Q: The target is a DUF4258 domain-containing protein from Paenibacillaceae: MNQDDAILKVIKKLSDLGSYILTNHATDQRIVRGMSIQDVEDVLCNPTKIIRTDVINSISTYKIEGGFKKQRLAVEISGQNVVIVITAMD

The starting nanobody, numbered sequentially along its chain, is: QVQLVETGGGLVQAGGSLRLSCATSGFTLLIGRMGWYRQAPGKERELVASITLGGSTDYADSVKGRFTISRDNAKNTISLEMNSLKPDDTAVYYCNIPLPILGGEDNWGQGTQVTVSS

In silico complex, binder last:
Amino acid sequence: MNQDDAILKVIKKLSDLGSYILTNHATDQRIVRGMSIQDVEDVLCNPTKIIRTDVINSISTYKIEGGFKKQRLAVEISGQNVVIVITAMD
Amino acid sequence: QVQLVETGGGLVQAGGSLRLSCATSGFTLLIGRMGWYRQAPGKERELVASITLGGSTDYADSVKGRFTISRDNAKNTISLEMNSLKPDDTAVYYCNIPLPILGGEDNWGQGTQVTVSS
């Protein structure tokens, strides 16, 4: 299993448990992108690939794609086992 | 610190109904999962029902078909509709958000007492 697959498994595991939050920015951006709350949860619970990984101040932000609609979110994994949804994106 | 305030408990006869409400304050973030828990005297606190931001629910086997959890995402509030109540449902009921950012298992309200008489 490569590192991307391991990260996607962690995101799915945490998201299935409901261990996630949306920032206010992510909430605004999902509206801009036409994503329902259910769409956001679908991406988080069914992530399929990592498009890009950005590292800022030693924190990795993952651009993931997932869900039935193959939509995209940028997320971080907190050291306390919480997925933080940073934004929604194309 | 998020504050959680439970209301709606009381004394009812077996077969009766109650509706519990949970008010939250102290945050504006949308939270993935919230839940109702209960603790009877001498027993451990147990999960009764939980609901996600997207509306997915989970119920303890002992309450399935009788209890319904619902959520208002705009207010980050949850409710528990309890029907066909049994004496075994007697407990203090709590709402909680089991995430470290909100204190997790250390951030419990006072709860609301539900007493079901036979």
């Amino acid at each position: 299993m490569n590192q991307d697959d391991a990260i996607l498994k962690v995101i799915k595991k945490l998201s299935d448990l409901g261990s996630y939050i949306l920032t206010n920015h992510a909430t605004d951006q999902r509206i801009v992108r036409g994503m329902s709350i259910q769409d956001v949860e679908d991406v988080l619970c069914n992530p399929t690939k990592i498009i890009r990984t950005d590292v800022i101040n030693s924190i990795s932000t993952y651009k993931i794609e997932g869900g039935f609609k193959k939509q995209r979110l940028a997320v971080e994994i907190s050291g306390q086992n919480v997925v933080i949804v940073i934004t929604a994106m194309d | 610190q998020v504050q959680l305030v439970e209301t709606g408990g009381g004394l009812v006869q077996a077969g009766g109904s109650l509706r519990l409400s949970c008010a939250t304050s102290g945050f504006t973030l949308l939270i993935g999962r919230m839940g109702w828990y209960r603790q009877a005297p001498g027993k451990e606190r147990e999960l009764v029902a939980s609901i996600t931001l997207g509306g997915s629910t989970d119920y303890a086997d002992s309450v399935k078909g009788r209890f319904t959890i619902s959520r208002d995402n705009a207010k980050n509030t949850i409710s528990l509709e309890m029907n066909s109540l049994k004496p075994d449902d007697t407990a203090v009921y709590y709402c909680n958000i089991p995430l470290p950012i909100l204190g997790g298992e250390d951030n419990w309200g006072q709860g609301t007492q539900v007493t079901v008489s036979s």

A: All structures and binding effects here are computed predictions rather than laboratory measurements.

Q: Alanine in place of the binder's Gly54, in CDR2: good idea or bad idea for binding?

A: Neither, really; predicted binding holds steady. The backbone hydrogen bond moves from target Glu41 to Gln38, and alanine rests against both. Binder Arg33 loses its bond to target Asp16. The starting design remains the running best.

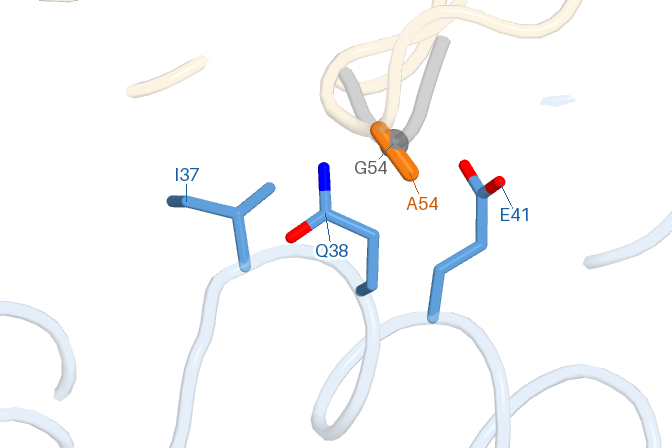
Alanine in place of Gly54 near target Gln38 and Glu41, with old side chains gray, new ones orange and target residues blue. Here and below, any dashes link polar atoms that lie close in one sampled model; the description keeps to bonds found in a majority of the models.

Q: Are aspartate in place of Thr28 and asparagine in place of Leu29, both in CDR1, a gain or a loss?

A: A large predicted gain, and this candidate becomes the running best. Asp28 gives up threonine's hydrogen bond to target Asn24. But where leucine only grazes the target, Asn29 settles against its Leu22 and Thr23 and bonds to its Asn24 backbone. A small polar side chain may suit this exposed backbone, though neither substitution is tested alone.

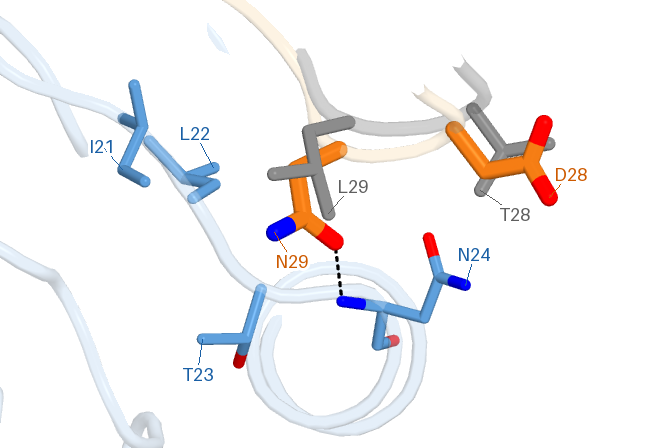
Aspartate in place of Thr28 and asparagine in place of Leu29, beside target Ile21 through Asn24.

Q: In CDR3, do isoleucine in place of Leu99 and leucine in place of Ile101 cost us anything?

A: No, modelled binding improves, and both join the running best. Position 99 keeps target Ser19 and trades Ile21 for Val82. Position 101 stays against target Val82 but loses a backbone hydrogen bond to Gln80. Together they may fit hydrophobic Val82 more snugly.

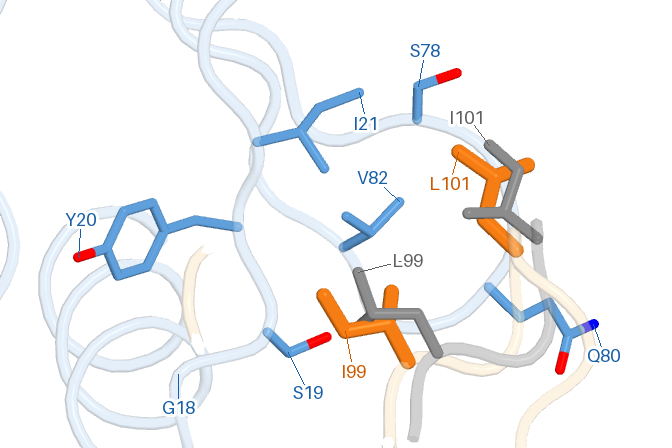
Isoleucine in place of Leu99 and leucine in place of Ile101, near target Ser19, Gln80 and Val82.

Q: Any binding penalty from threonine in place of Gly32 and lysine in place of Arg33, in CDR1?

A: Yes, a large predicted penalty, with no reliable bound structure. The original pair bonds backbone to backbone with target Tyr20 and Gly18. Threonine may crowd that pairing, and lysine may not reproduce arginine's hydrogen bonds.

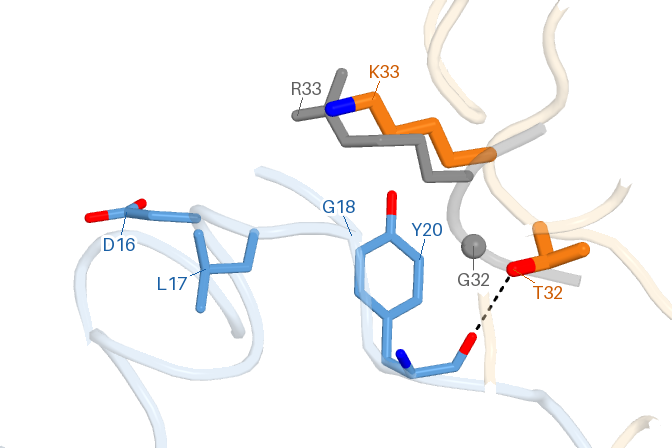
Threonine in place of Gly32 and lysine in place of Arg33, near target Asp16, Gly18 and Tyr20.

Q: Do tyrosine in place of Asn29 and serine in place of Gly32 make a better or a worse binder?

A: A far worse one, by prediction. Its placement is uncertain, so new contacts cannot be read. Both substitutions add bulk where CDR1 meets the target backbone, at Asn24 and Tyr20, which may obstruct a close approach.

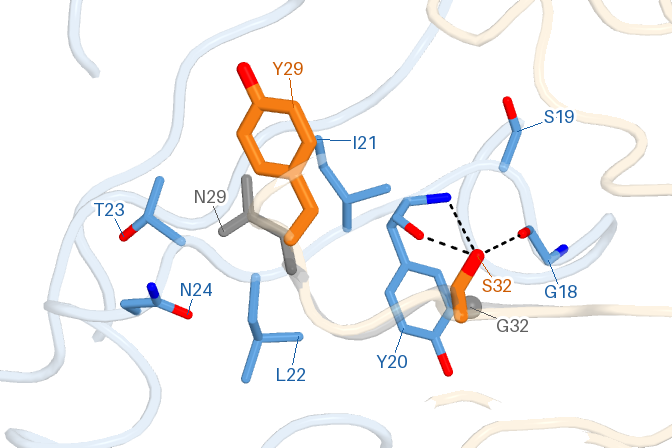
Tyrosine in place of Asn29 and serine in place of Gly32, along target Gly18 through Asn24.

Q: Serine in place of Gly32, with proline in place of Leu53 in CDR2: good idea or bad?

A: Bad idea; computed binding drops sharply. Serine keeps the pairing with target Tyr20 and adds a bond to Gly18. Proline touches target Tyr20 but lacks leucine's reach to Leu22 and Ile37. That lost hydrophobic cover may contribute, though either substitution could be responsible.

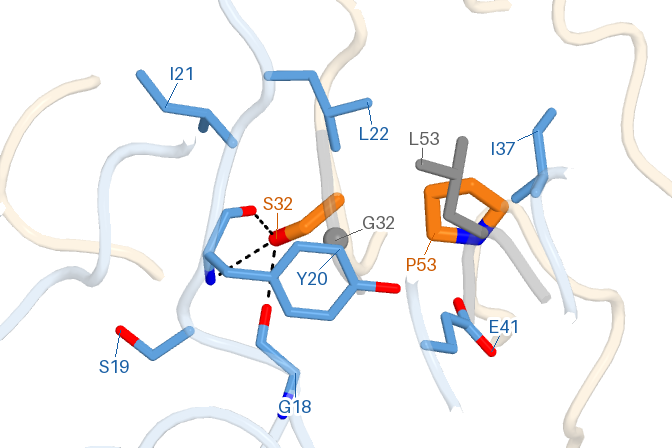
Serine in place of Gly32 and proline in place of Leu53, near target Tyr20, Leu22 and Ile37.

Q: Is a binder with tyrosine in place of both Thr52 and Leu101 a gain or a loss?

A: Seemingly a wash in the predictions, so the running best stands. Tyr52 exchanges threonine's bond to target Glu41 for contacts with Asp16, Leu17 and Gly18, while binder Arg33 loses its hold on the first two. Tyr101 spreads beyond target Val82 to Ser78 and Gln80. The gains and losses may cancel.

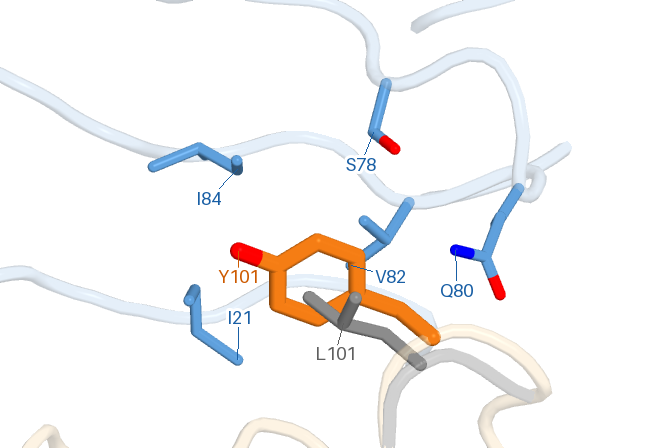
Tyrosine in place of Leu101, near target Ser78, Gln80 and Val82.

Q: Do valine in place of Thr52 and asparagine in place of Gly54 cost the binder anything?

A: Yes, much of its predicted binding. Valine lacks the hydroxyl that bonds to target Glu41. Asn54 makes its own bond there, apparently without compensating, and binder Arg33 loses contacts with target Asp16 and Leu17.

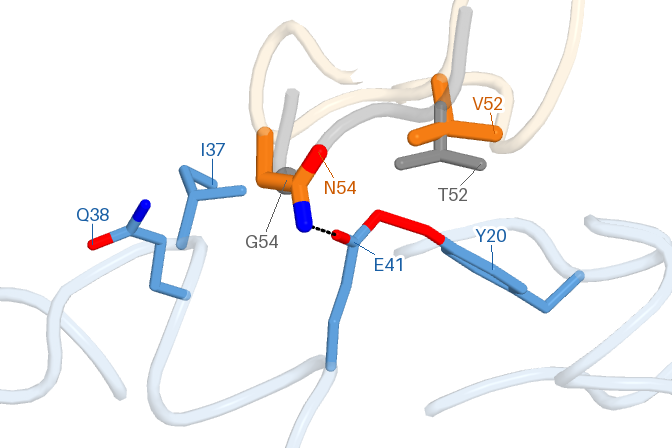
Valine in place of Thr52 and asparagine in place of Gly54, near target Gln38 and Glu41.

Q: Any penalty from serine in place of Gly32 with tryptophan in place of CDR3's Pro100?

A: Yes, a heavy computed penalty. Gly32 pairs with target Tyr20, while Pro100 only skims target Ser19 and Gln80. No dependable complex emerges after the substitutions, so contacts cannot apportion the loss.

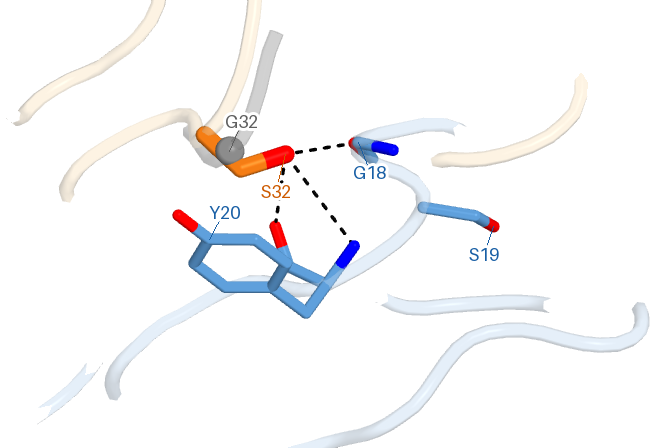
Serine in place of Gly32, beside target Gly18, Ser19 and Tyr20.

Q: Is the binder better or worse with isoleucine in place of Leu30 and glycine in place of Arg33?

A: Far worse, as modelled, with no trustworthy bound arrangement. Glycine removes the side chain that holds target Asp16 and Leu17, and isoleucine reshapes the one against target Leu22. CDR1 may lose support at both sites.

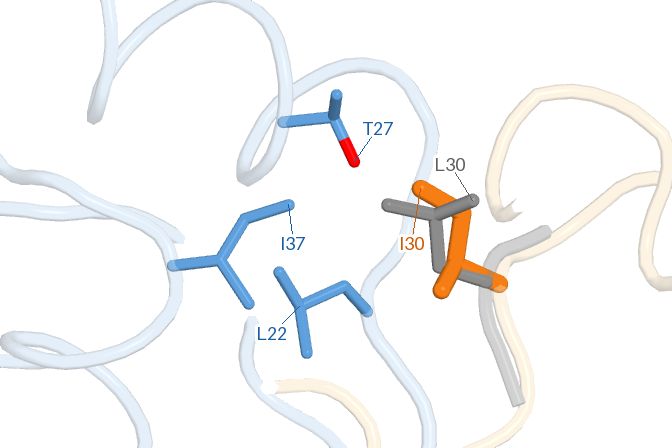
Isoleucine in place of Leu30, near target Leu22, Thr27 and Ile37.

Q: Just glutamine in place of the binder's Arg33: good idea or bad?

A: Bad idea; predicted affinity falls steeply. Backbone pairing with target Gly18 survives, but the hydrogen bonds to the Asp16 and Leu17 backbone disappear, as does packing against Leu17. Arginine's reach and hydrogen-donating tip seem to matter.

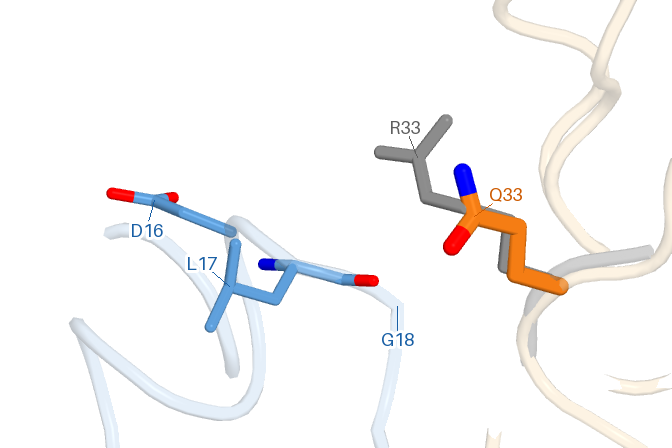
Glutamine in place of Arg33, beside target Asp16, Leu17 and Gly18.

Q: Is valine in place of the binder's Pro100 a gain or a loss?

A: A predicted loss. Proline merely brushes target Ser19 and Gln80, and valine finds no lasting contact, so contacts explain little. Proline's rigid ring may help shape CDR3.

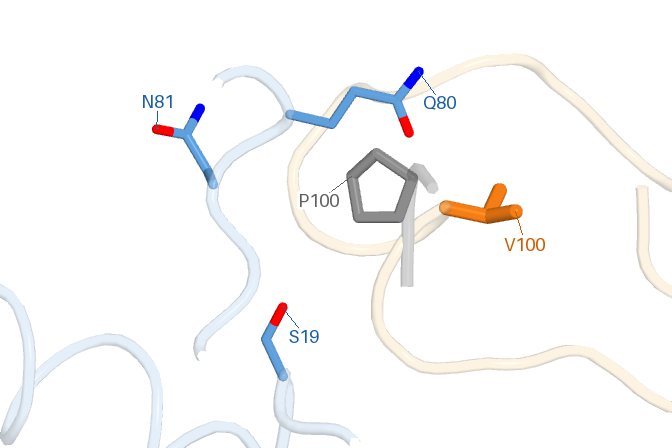
Valine in place of Pro100, near target Ser19, Gln80 and Asn81.

Q: Does serine in place of the binder's Gly32 cost anything by itself?

A: Yes, computed binding is far weaker, and the binder has no convincing placement. This substitution alone therefore suffices for a large loss. Pairing with target Tyr20 probably depends on glycine's small size or backbone freedom.

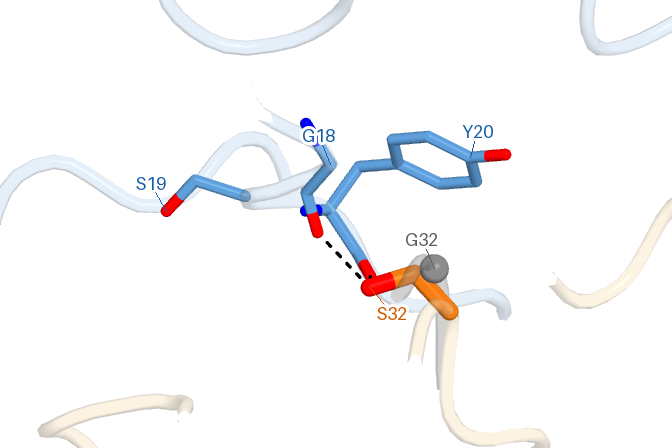
Serine in place of Gly32, near target Gly18 through Tyr20.

Q: Any penalty from methionine in place of Leu30 and tryptophan in place of CDR3's Leu102?

A: Yes, a penalty is predicted. Met30 keeps the contacts with target Leu22 and reaches Thr27, but binder Asn29 lets go of target Thr23 and Asn24. Trp102 has no consistent partner, whereas leucine lightly touches target Ile21. Either substitution could contribute.

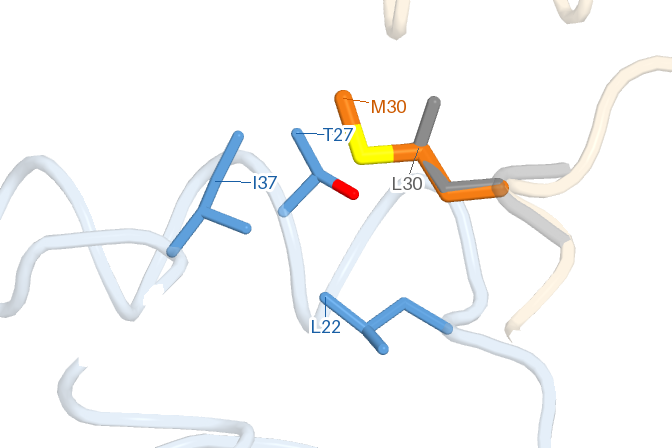
Methionine in place of Leu30, near target Leu22, Thr27 and Ile37.

Q: Do leucine in place of Asn29 and valine in place of Arg33 make a better or a worse binder?

A: A worse one, by prediction. Neither side chain can hydrogen-bond, and the bonds to the target backbone at Asn24, Asp16 and Leu17 vanish. The contacts do not clearly explain why this is milder than glutamine alone at position 33.

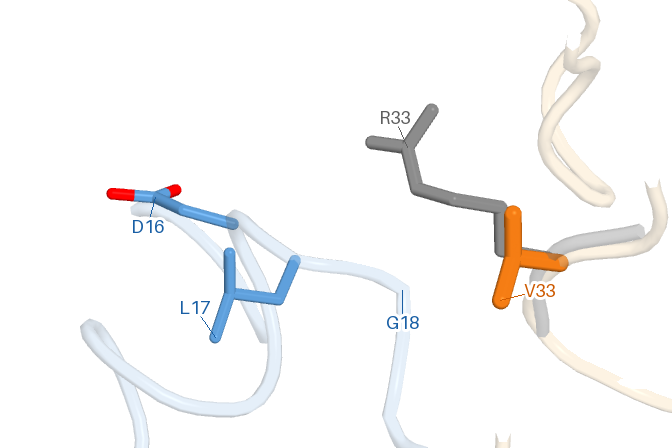
Valine in place of Arg33, beside target Asp16, Leu17 and Gly18.

Q: Glycine in place of Asn29 and isoleucine in place of Leu53: good idea or bad for the binder?

A: Bad idea; modelled binding drops. Gly29 bonds to target Asn24 through its backbone but loses the packing against Leu22 and Thr23. Ile53 keeps target Tyr20 and Ile37 while also missing Leu22. Thinner cover of that leucine may explain the result.

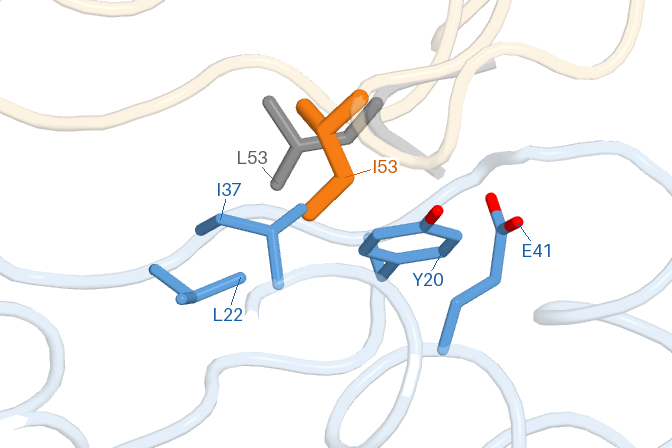
Isoleucine in place of Leu53, near target Tyr20, Leu22 and Ile37.

Q: Is isoleucine in place of the binder's Leu30, on its own, a gain or a loss?

A: A large predicted loss. The backbone bond to target Leu22 remains, but the packing against it goes. Isoleucine branches closer to the backbone, so shape seems to matter even at equal size.

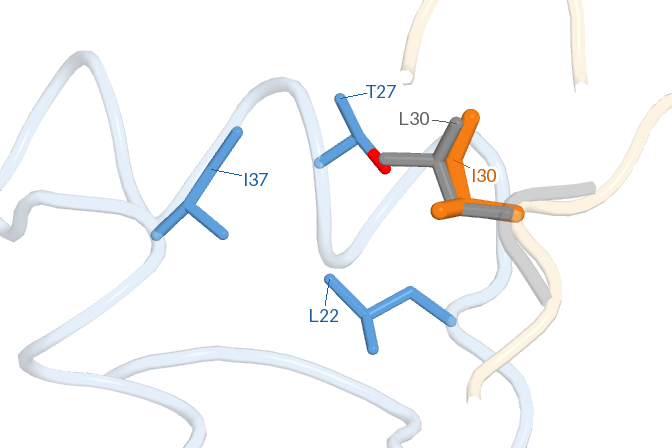
Isoleucine in place of Leu30, with target Leu22, Thr27 and Ile37.

Q: Does arginine in place of Ser56, in CDR2, cost us anything?

A: No, it gains predicted binding, and this candidate becomes the running best. Serine hardly reaches target Glu41, whereas arginine lies against it and forms a salt bridge. Length and positive charge likely suit this acidic spot.

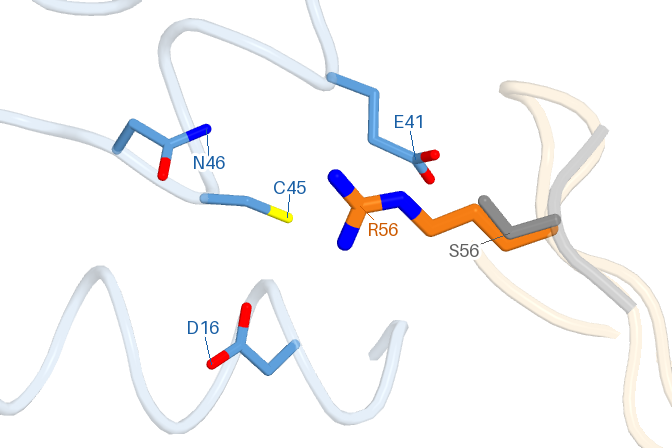
Arginine in place of Ser56, near target Asp16, Glu41 and Cys45.

Q: Any penalty for the binder from glutamate in place of Gly54 and tryptophan in place of Leu102?

A: Yes, a large computed one. Where glycine makes only faint contact, Glu54 puts negative charge beside target Glu41, and binder Thr52 loses its bond there. Trp102 just grazes target Val82 instead of Ile21. Repulsion is plausible, though the substitutions are not separated.

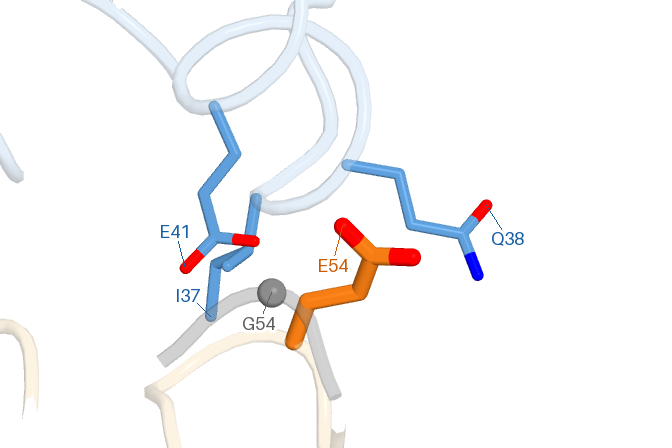
Glutamate in place of Gly54, near target Ile37, Gln38 and Glu41.

Q: Which candidate is best overall?

A: The one carrying Asp28, Asn29, Arg56, Ile99 and Leu101. It is predicted to bind far better than the start, with a confidently modelled interface: QVQLVETGGGLVQAGGSLRLSCATSGFDNLIGRMGWYRQAPGKERELVASITLGGRTDYADSVKGRFTISRDNAKNTISLEMNSLKPDDTAVYYCNIPIPLLGGEDNWGQGTQVTVSS

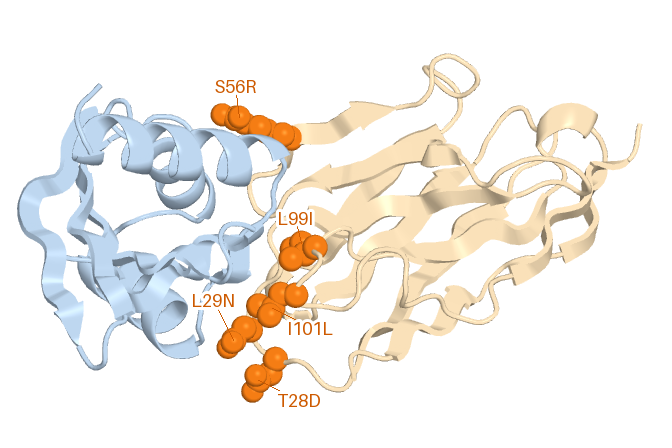
The final complex, with the target pale blue, the binder pale orange and side chains that differ from the start as orange spheres.

Q: What does this target want from a binder?

A: The predictions favor CDR1 pairing backbone to backbone with target Gly18, Tyr20 and Leu22. On the binder, that means leucine at 30, glycine at 32 and arginine at 33, supported by Asn29, introduced together with Asp28, bonding to the target's Asn24 backbone.

They also favor hydrophobic cover from binder Leu53 over target Tyr20, Leu22 and Ile37, and from binder Ile99 and Leu101, with Pro100 between them, over target Val82. Target Glu41 is best met by a hydrogen-bonding threonine at 52 and a long, positive side chain at 56.

They argue against enlarging binder Gly32, shortening Arg33 or shifting Leu30's branch point, and probably against negative charge beside target Glu41.